The binder covers a surface of strands, helices and loops on a cytidyltransferase-like domain-containing protein from Actinomycetes, where aromatic and small nonpolar side chains lie among charged ones. It is a 94-residue minibinder that meets this surface with two helices. Every structure and binding change described here is a computational prediction, not an experimental observation.

Target sequence: MHRTASEQIHDDQKNNPSQTVTGYVSGVFDMFHIGHLNIILQARQHCDRLIVGVVSDDVVRNVKGKSPVIPLDERMAIVQHLAAVDEVVVDAHADKFDSWKELRFDVIFKGDDWQNAPKGRKLEEDLRGVGARVAYFPYTRHTSSTLLREVLSKLAATPIQPLPDENRTPAEACTHCGHDITTPHEVSA

Starting binder, the first running best: MSKEEKLELLRKELRKHEVYLKFLSDLQEASAANLAYLRRERQEAREETGDQDEIAEYSREIKRTLDGMEFVAKEKAETQKEYAETERKIKELQ

Predicted structure:
Amino acid sequence: MHRTASEQIHDDQKNNPSQTVTGYVSGVFDMFHIGHLNIILQARQHCDRLIVGVVSDDVVRNVKGKSPVIPLDERMAIVQHLAAVDEVVVDAHADKFDSWKELRFDVIFKGDDWQNAPKGRKLEEDLRGVGARVAYFPYTRHTSSTLLREVLSKLAATPIQPLPDENRTPAEACTHCGHDITTPHEVSA
Amino acid sequence: MSKEEKLELLRKELRKHEVYLKFLSDLQEASAANLAYLRRERQEAREETGDQDEIAEYSREIKRTLDGMEFVAKEKAETQKEYAETERKIKELQ
């Protein structure tokens, strides 16, 4: 009888005293945009360590009937360059409890379209049994459209500006990117 | 399990509740701001365009926002109870 490396690692971790809250976000992250960034940044604000799962092409094809535009390895590379992301993994699981078995996160962030679906209720129950939870970001069409429209209007109206010099503080931080929980389809794959 | 191991698990649970309470509080603030925005935009649509489809869409968004805020308030109250219970268990072991 063989003990797997996974079983040995799990046993060795019994004595790890940790109060780190590990968060998980999964999504397709196809053609990465500010909505994806906002979800990741908001998730990072509500955990101590953030794992991001990029949904595999096979899972997307099976769920949505077509492949993502950007190849998986490129979608992962873009997400990996974000400072807010501590780890990027392939998410090849339709059932996110299987993702928990591999990753052992404390909280998974989902759009609220999962909250009203049987999949969300099952996931909530499964995770409750192991001391994890689902945290729901609200989805709103107008808030998402308003943020995107604002960004596009600024890009279309603004000439390319010189970078500020190193002795100047930016006059004002943009707050629009921090208010919205965006496109639920990209998060909830 | 040893007393120390039980305390570490309970402290992890307390931290998870603390993080979730902050999430729910931030969500309450964002939802309140979004509600005020949606109500203002709906009123402007009534006064300036009268577009009934636009007005109806804002009303649906307002209702969803209010329903979400009610859920968040209930979740926060339950999580506060769990926090207090976990805190009590820690004090009992110390």

What do K12N and K16Y do in the binder's first helix?

Result: They are predicted to destabilize the complex greatly. Binder Lys12 forms a salt bridge with target Asp106, and Lys16 rests against that same residue. The variant has no reliable pose, perhaps because both positive charges disappear together.

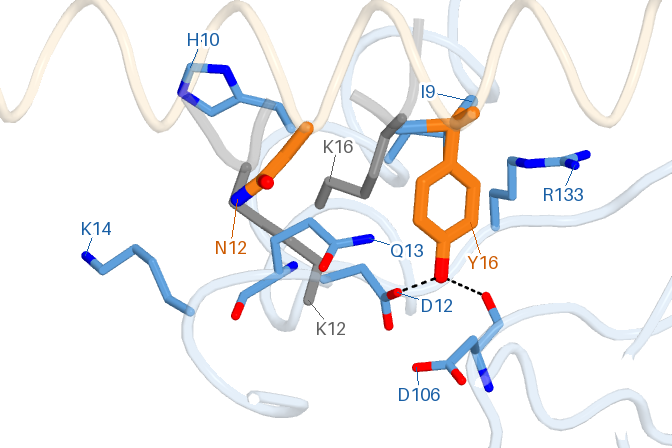
K12N and K16Y are shown with target Asp106 and Arg133, with old side chains gray, new ones orange and target residues blue. Only one of the repeated predictions is pictured each time, with dashes for its possible hydrogen bonds; some don't hold up in repeat predictions, and the text doesn't count them.

How do F23I and Y37T, also in the first helix, fare?

Result: The variant is predicted to bind better and becomes the running best. Binder residue 23 keeps target His46 but trades Ala135 and Phe137 for Val107 and Phe109, while binder residue 37 leaves target Thr146. The pose shifts, and binder Lys16 gains a salt bridge to target Asp106. Neither mutation can be credited alone.

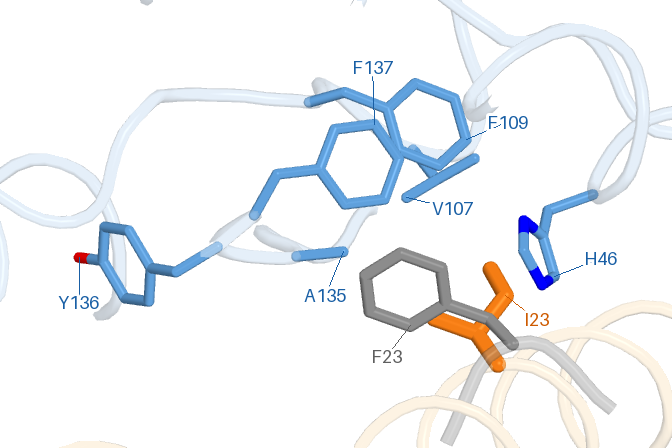
F23I is shown with target His46, Val107, Phe109 and Phe137.

What about V19I with E82F, one in each helix?

Result: Predicted binding is far worse. Binder Val19 sits against target Val21, and binder Glu82 pairs with target Arg128 and Arg133. No dependable pose remains, which could reflect crowding by isoleucine or the loss of the acid.

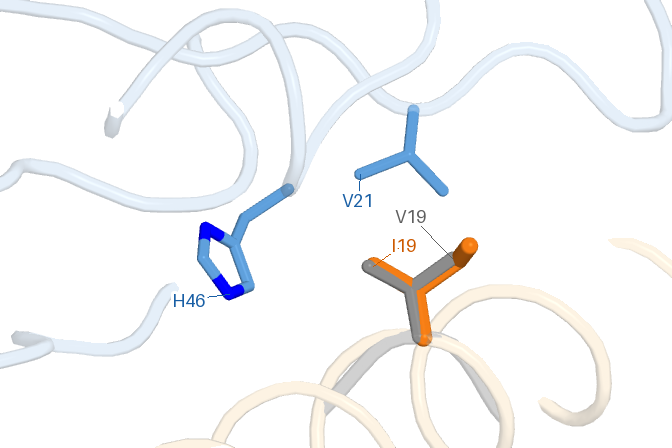
V19I is shown with target Val21 and His46.

What happens with D26H in the first helix and E78D in the second?

Result: This step is predicted to destabilize the complex severely, leaving the binder's placement uncertain. Binder Asp26 hydrogen-bonds to target His46, whereas binder Glu78 only grazes target Arg128, so D26H seems the likelier cause.

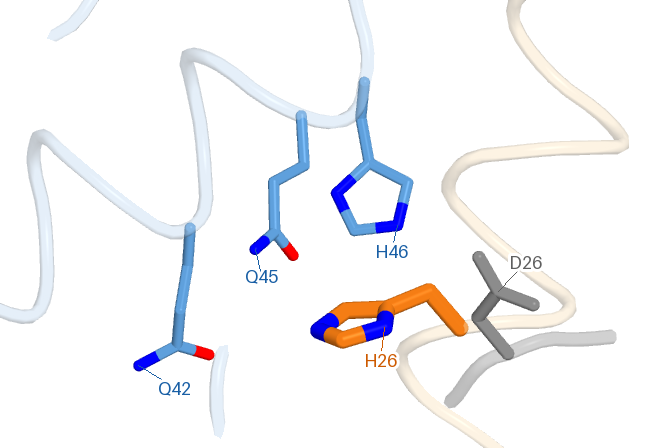
D26H is overlaid on the earlier pose, with target Gln42, Gln45 and His46.

How does N34F in the first helix combine with G68T in the second?

Result: The pair is predicted to bind far worse. In a shifted pose, binder Phe34 lies against target Pro138 and Thr140, where asparagine only brushes Thr140. Binder Thr68 adds faint contacts with target Asp112 and Tyr136. These contacts do not explain the decline.

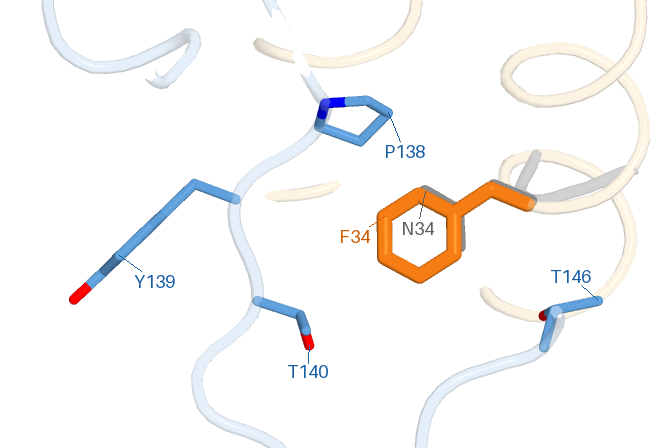
N34F is shown with target Pro138 and Thr140, the old binder overlaid on the new pose.

And N34D with the second-helix mutation E75Y?

Result: The variant is predicted to bind much worse and cannot be placed reliably. Tyrosine cannot keep binder Glu75's salt bridge to target Arg128, a plausible cost, though the new charge near target Thr140 may also matter.

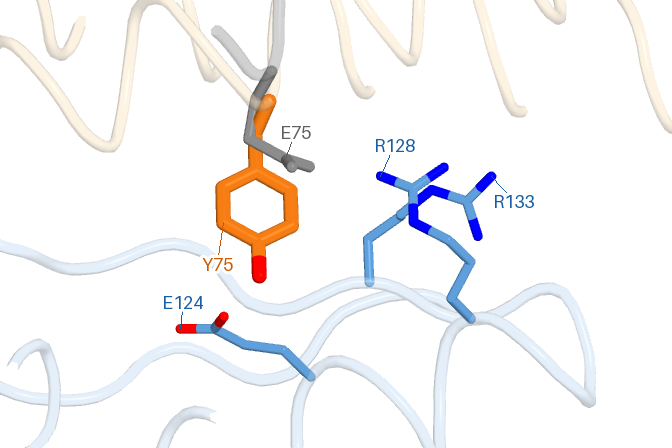
E75Y is overlaid on the earlier pose, with target Glu124, Arg128 and Arg133.

What do L38Y and E57A, one per helix, change?

Result: Predicted binding is about the same, and the running best stays. Neither position holds a steady contact with the target before or after, which probably explains the tolerance.

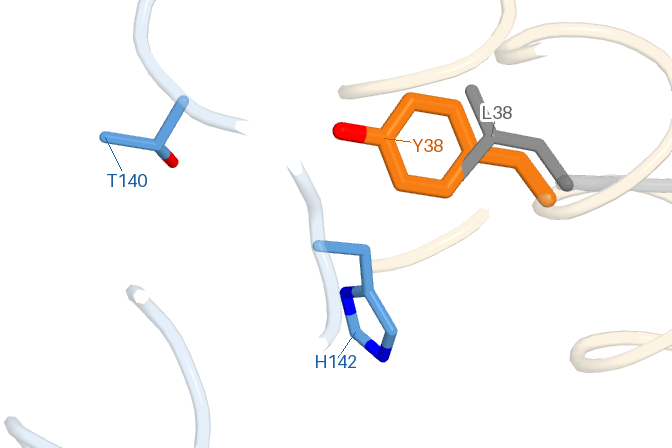
L38Y is shown with target Thr140 and His142.

What follows from Y20D in the first helix and E54D in the second?

Result: They are predicted to destabilize the complex sharply, and no clear pose emerges. Binder Tyr20 leans on target Arg133 and hydrogen-bonds to the backbone of target Val134, a reach aspartate probably cannot match. Binder Glu54, just skimming target Arg141, has less to lose.

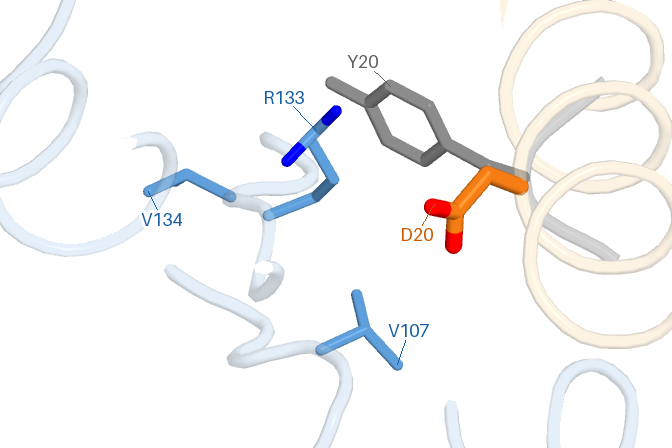
Y20D is overlaid on the earlier pose, with target Arg133 and Val134.

How about Y20I with R64E in the second helix?

Result: This variant is also predicted to bind far worse, with no trustworthy pose. Isoleucine lacks tyrosine's ring and hydroxyl, while R64E reverses the charge of a side chain lying against target Tyr139. Either could be responsible.

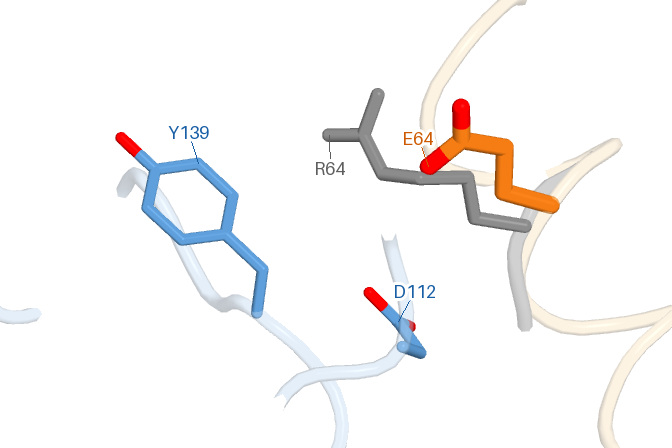
R64E is overlaid on the earlier pose, with target Asp112 and Tyr139.

What do A30E in the first helix and F71W in the second do?

Result: They are predicted to stabilize the complex, and both join the running best. As the pose shifts, binder Glu30 hydrogen-bonds to target Gln42 and touches Pro138, where alanine has no lasting contact. Binder Trp71 keeps target Glu124 and Tyr136, adds Gln115, and donates a hydrogen bond to Glu124, which phenylalanine's ring cannot do. Both mutations may contribute.

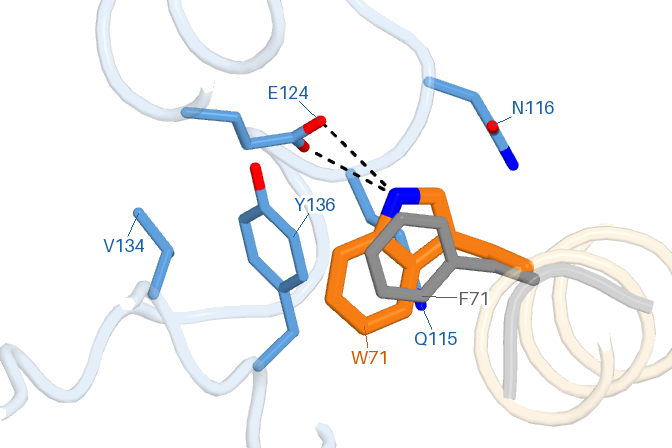
F71W is shown with target Gln115, Glu124 and Tyr136, the old binder overlaid on the new pose.

What about I23F and L27S, a turn apart in the first helix?

Result: The variant is predicted to bind better and becomes the running best. Binder Phe23 keeps target His46 and Phe109 and adds Ala135, Tyr136 and Phe137. Binder Ser27 gives up leucine's packing against the last two. Since an earlier step improves while removing Phe23, the ring's value may depend on its surroundings, with serine perhaps making room.

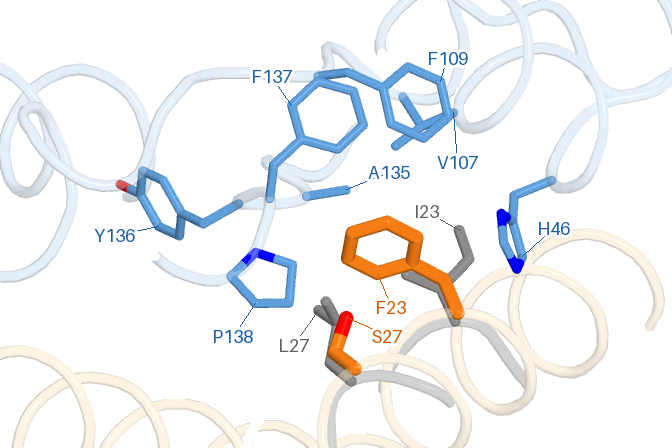
I23F and L27S are shown with target His46, Phe109, Tyr136 and Phe137.

How do K12L and R64T fare?

Result: They are predicted to destabilize the complex. Binder Leu12 still touches target Gln19 but loses lysine's salt bridge to Asp106 and hydrogen bond to the Thr20 backbone. Binder Thr64 keeps target Tyr139 but loses arginine's salt bridge to Asp112. Lost charge pairing is a plausible cause.

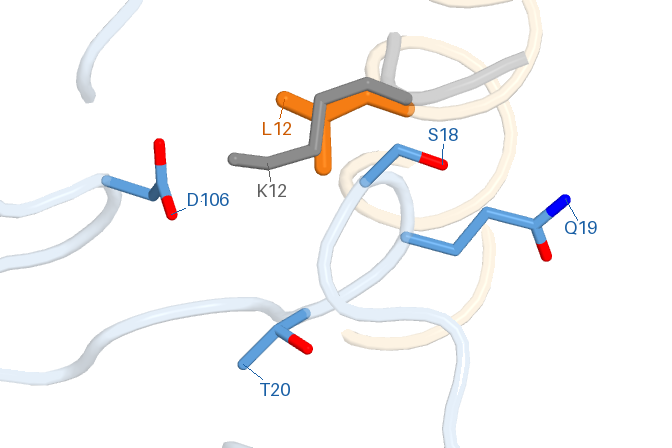
K12L is shown with target Gln19, Thr20 and Asp106.

What happens when K12N accompanies E57Q?

Result: Predicted binding is essentially unchanged, and neither mutation is kept. Binder Asn12 only brushes target Gln19, and binder residue 57 still has no steady contact. Lys12's bonds thus appear dispensable here, which casts suspicion on K16Y and R64T in the earlier steps without proving them responsible.

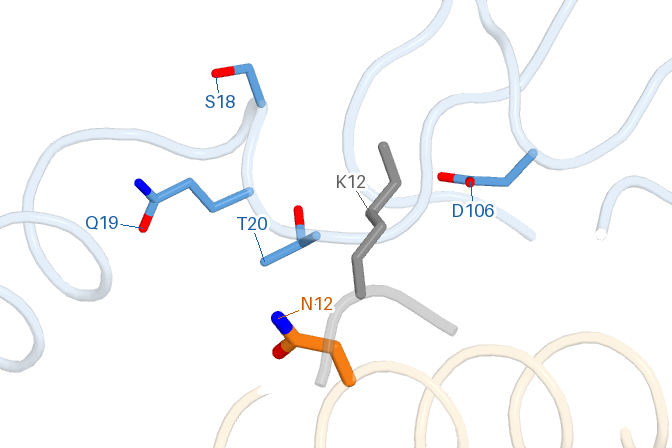
K12N is shown with target Gln19, Thr20 and Asp106.

What do E61D and T65L do in the second helix?

Result: The complex is predicted to be about as stable, so the running best stays. Binder Asp61 preserves the hydrogen bond to target Tyr139 and salt bridge to Arg141, and binder Leu65 meets Tyr139 more fully than threonine. Elsewhere, binder Lys16 loses its salt bridge and Trp71 its hydrogen bond, possibly offsetting that gain.

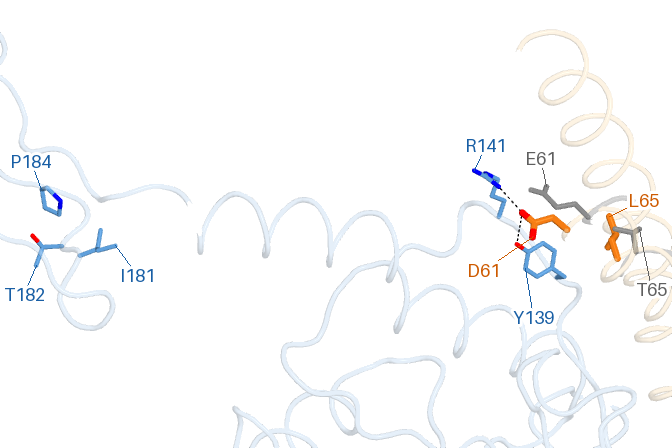
E61D and T65L are shown with target Tyr139 and Arg141.

How does S27I combine with E61Y?

Result: The variant is predicted to bind worse. Binder Ile27 settles against target Pro138, which serine only grazes. Binder Tyr61 still touches target Tyr139 but loses the hydrogen bond to it and the salt bridge to Arg141. The missing acid may be the cause, though bulk at binder position 27 could contribute.

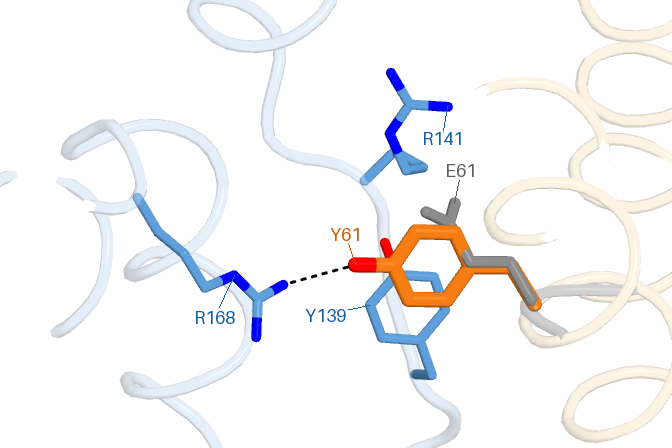
E61Y is shown with target Tyr139 and Arg141, the old binder overlaid on the new pose.

The best design overall carries L27S, A30E, Y37T and F71W, with Phe23 restored, and is predicted to bind far better than the start.

Final sequence: MSKEEKLELLRKELRKHEVYLKFLSDSQEESAANLATLRRERQEAREETGDQDEIAEYSREIKRTLDGMEWVAKEKAETQKEYAETERKIKELQ

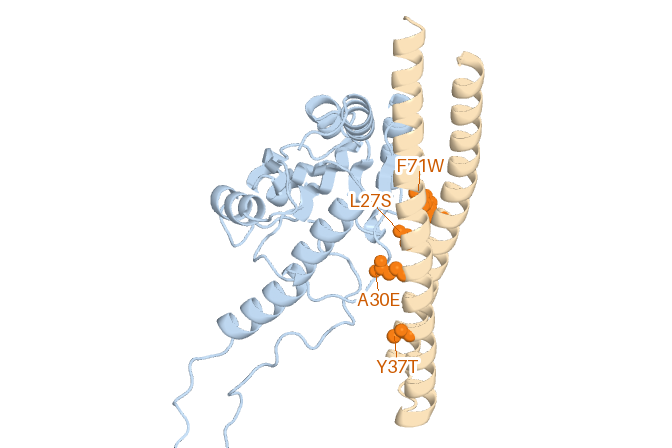
The final complex is shown with the target pale blue, the binder pale orange and side chains that differ from the start as orange spheres.

What does this target want from a binder?

On the binder's first helix, the predictions favor Val19, Tyr20 and Phe23 over the target's nonpolar and aromatic patch, with a small residue at 27 beside Phe23. They also favor Lys16 facing target Asp106, and hydrogen-bonding acids at 26 and 30 for target His46 and Gln42. On the second helix, they favor Trp71 against target Glu124 and Tyr136, along with complementary charges: an acid at 61 for target Arg141, Arg64 for target Asp112, and Glu75 and Glu82 near target Arg128 and Arg133.

Although paired mutations leave individual roles uncertain, the predictions argue against removing these charges, replacing binder Tyr20, or adding bulk at binder positions 34 and 68 together.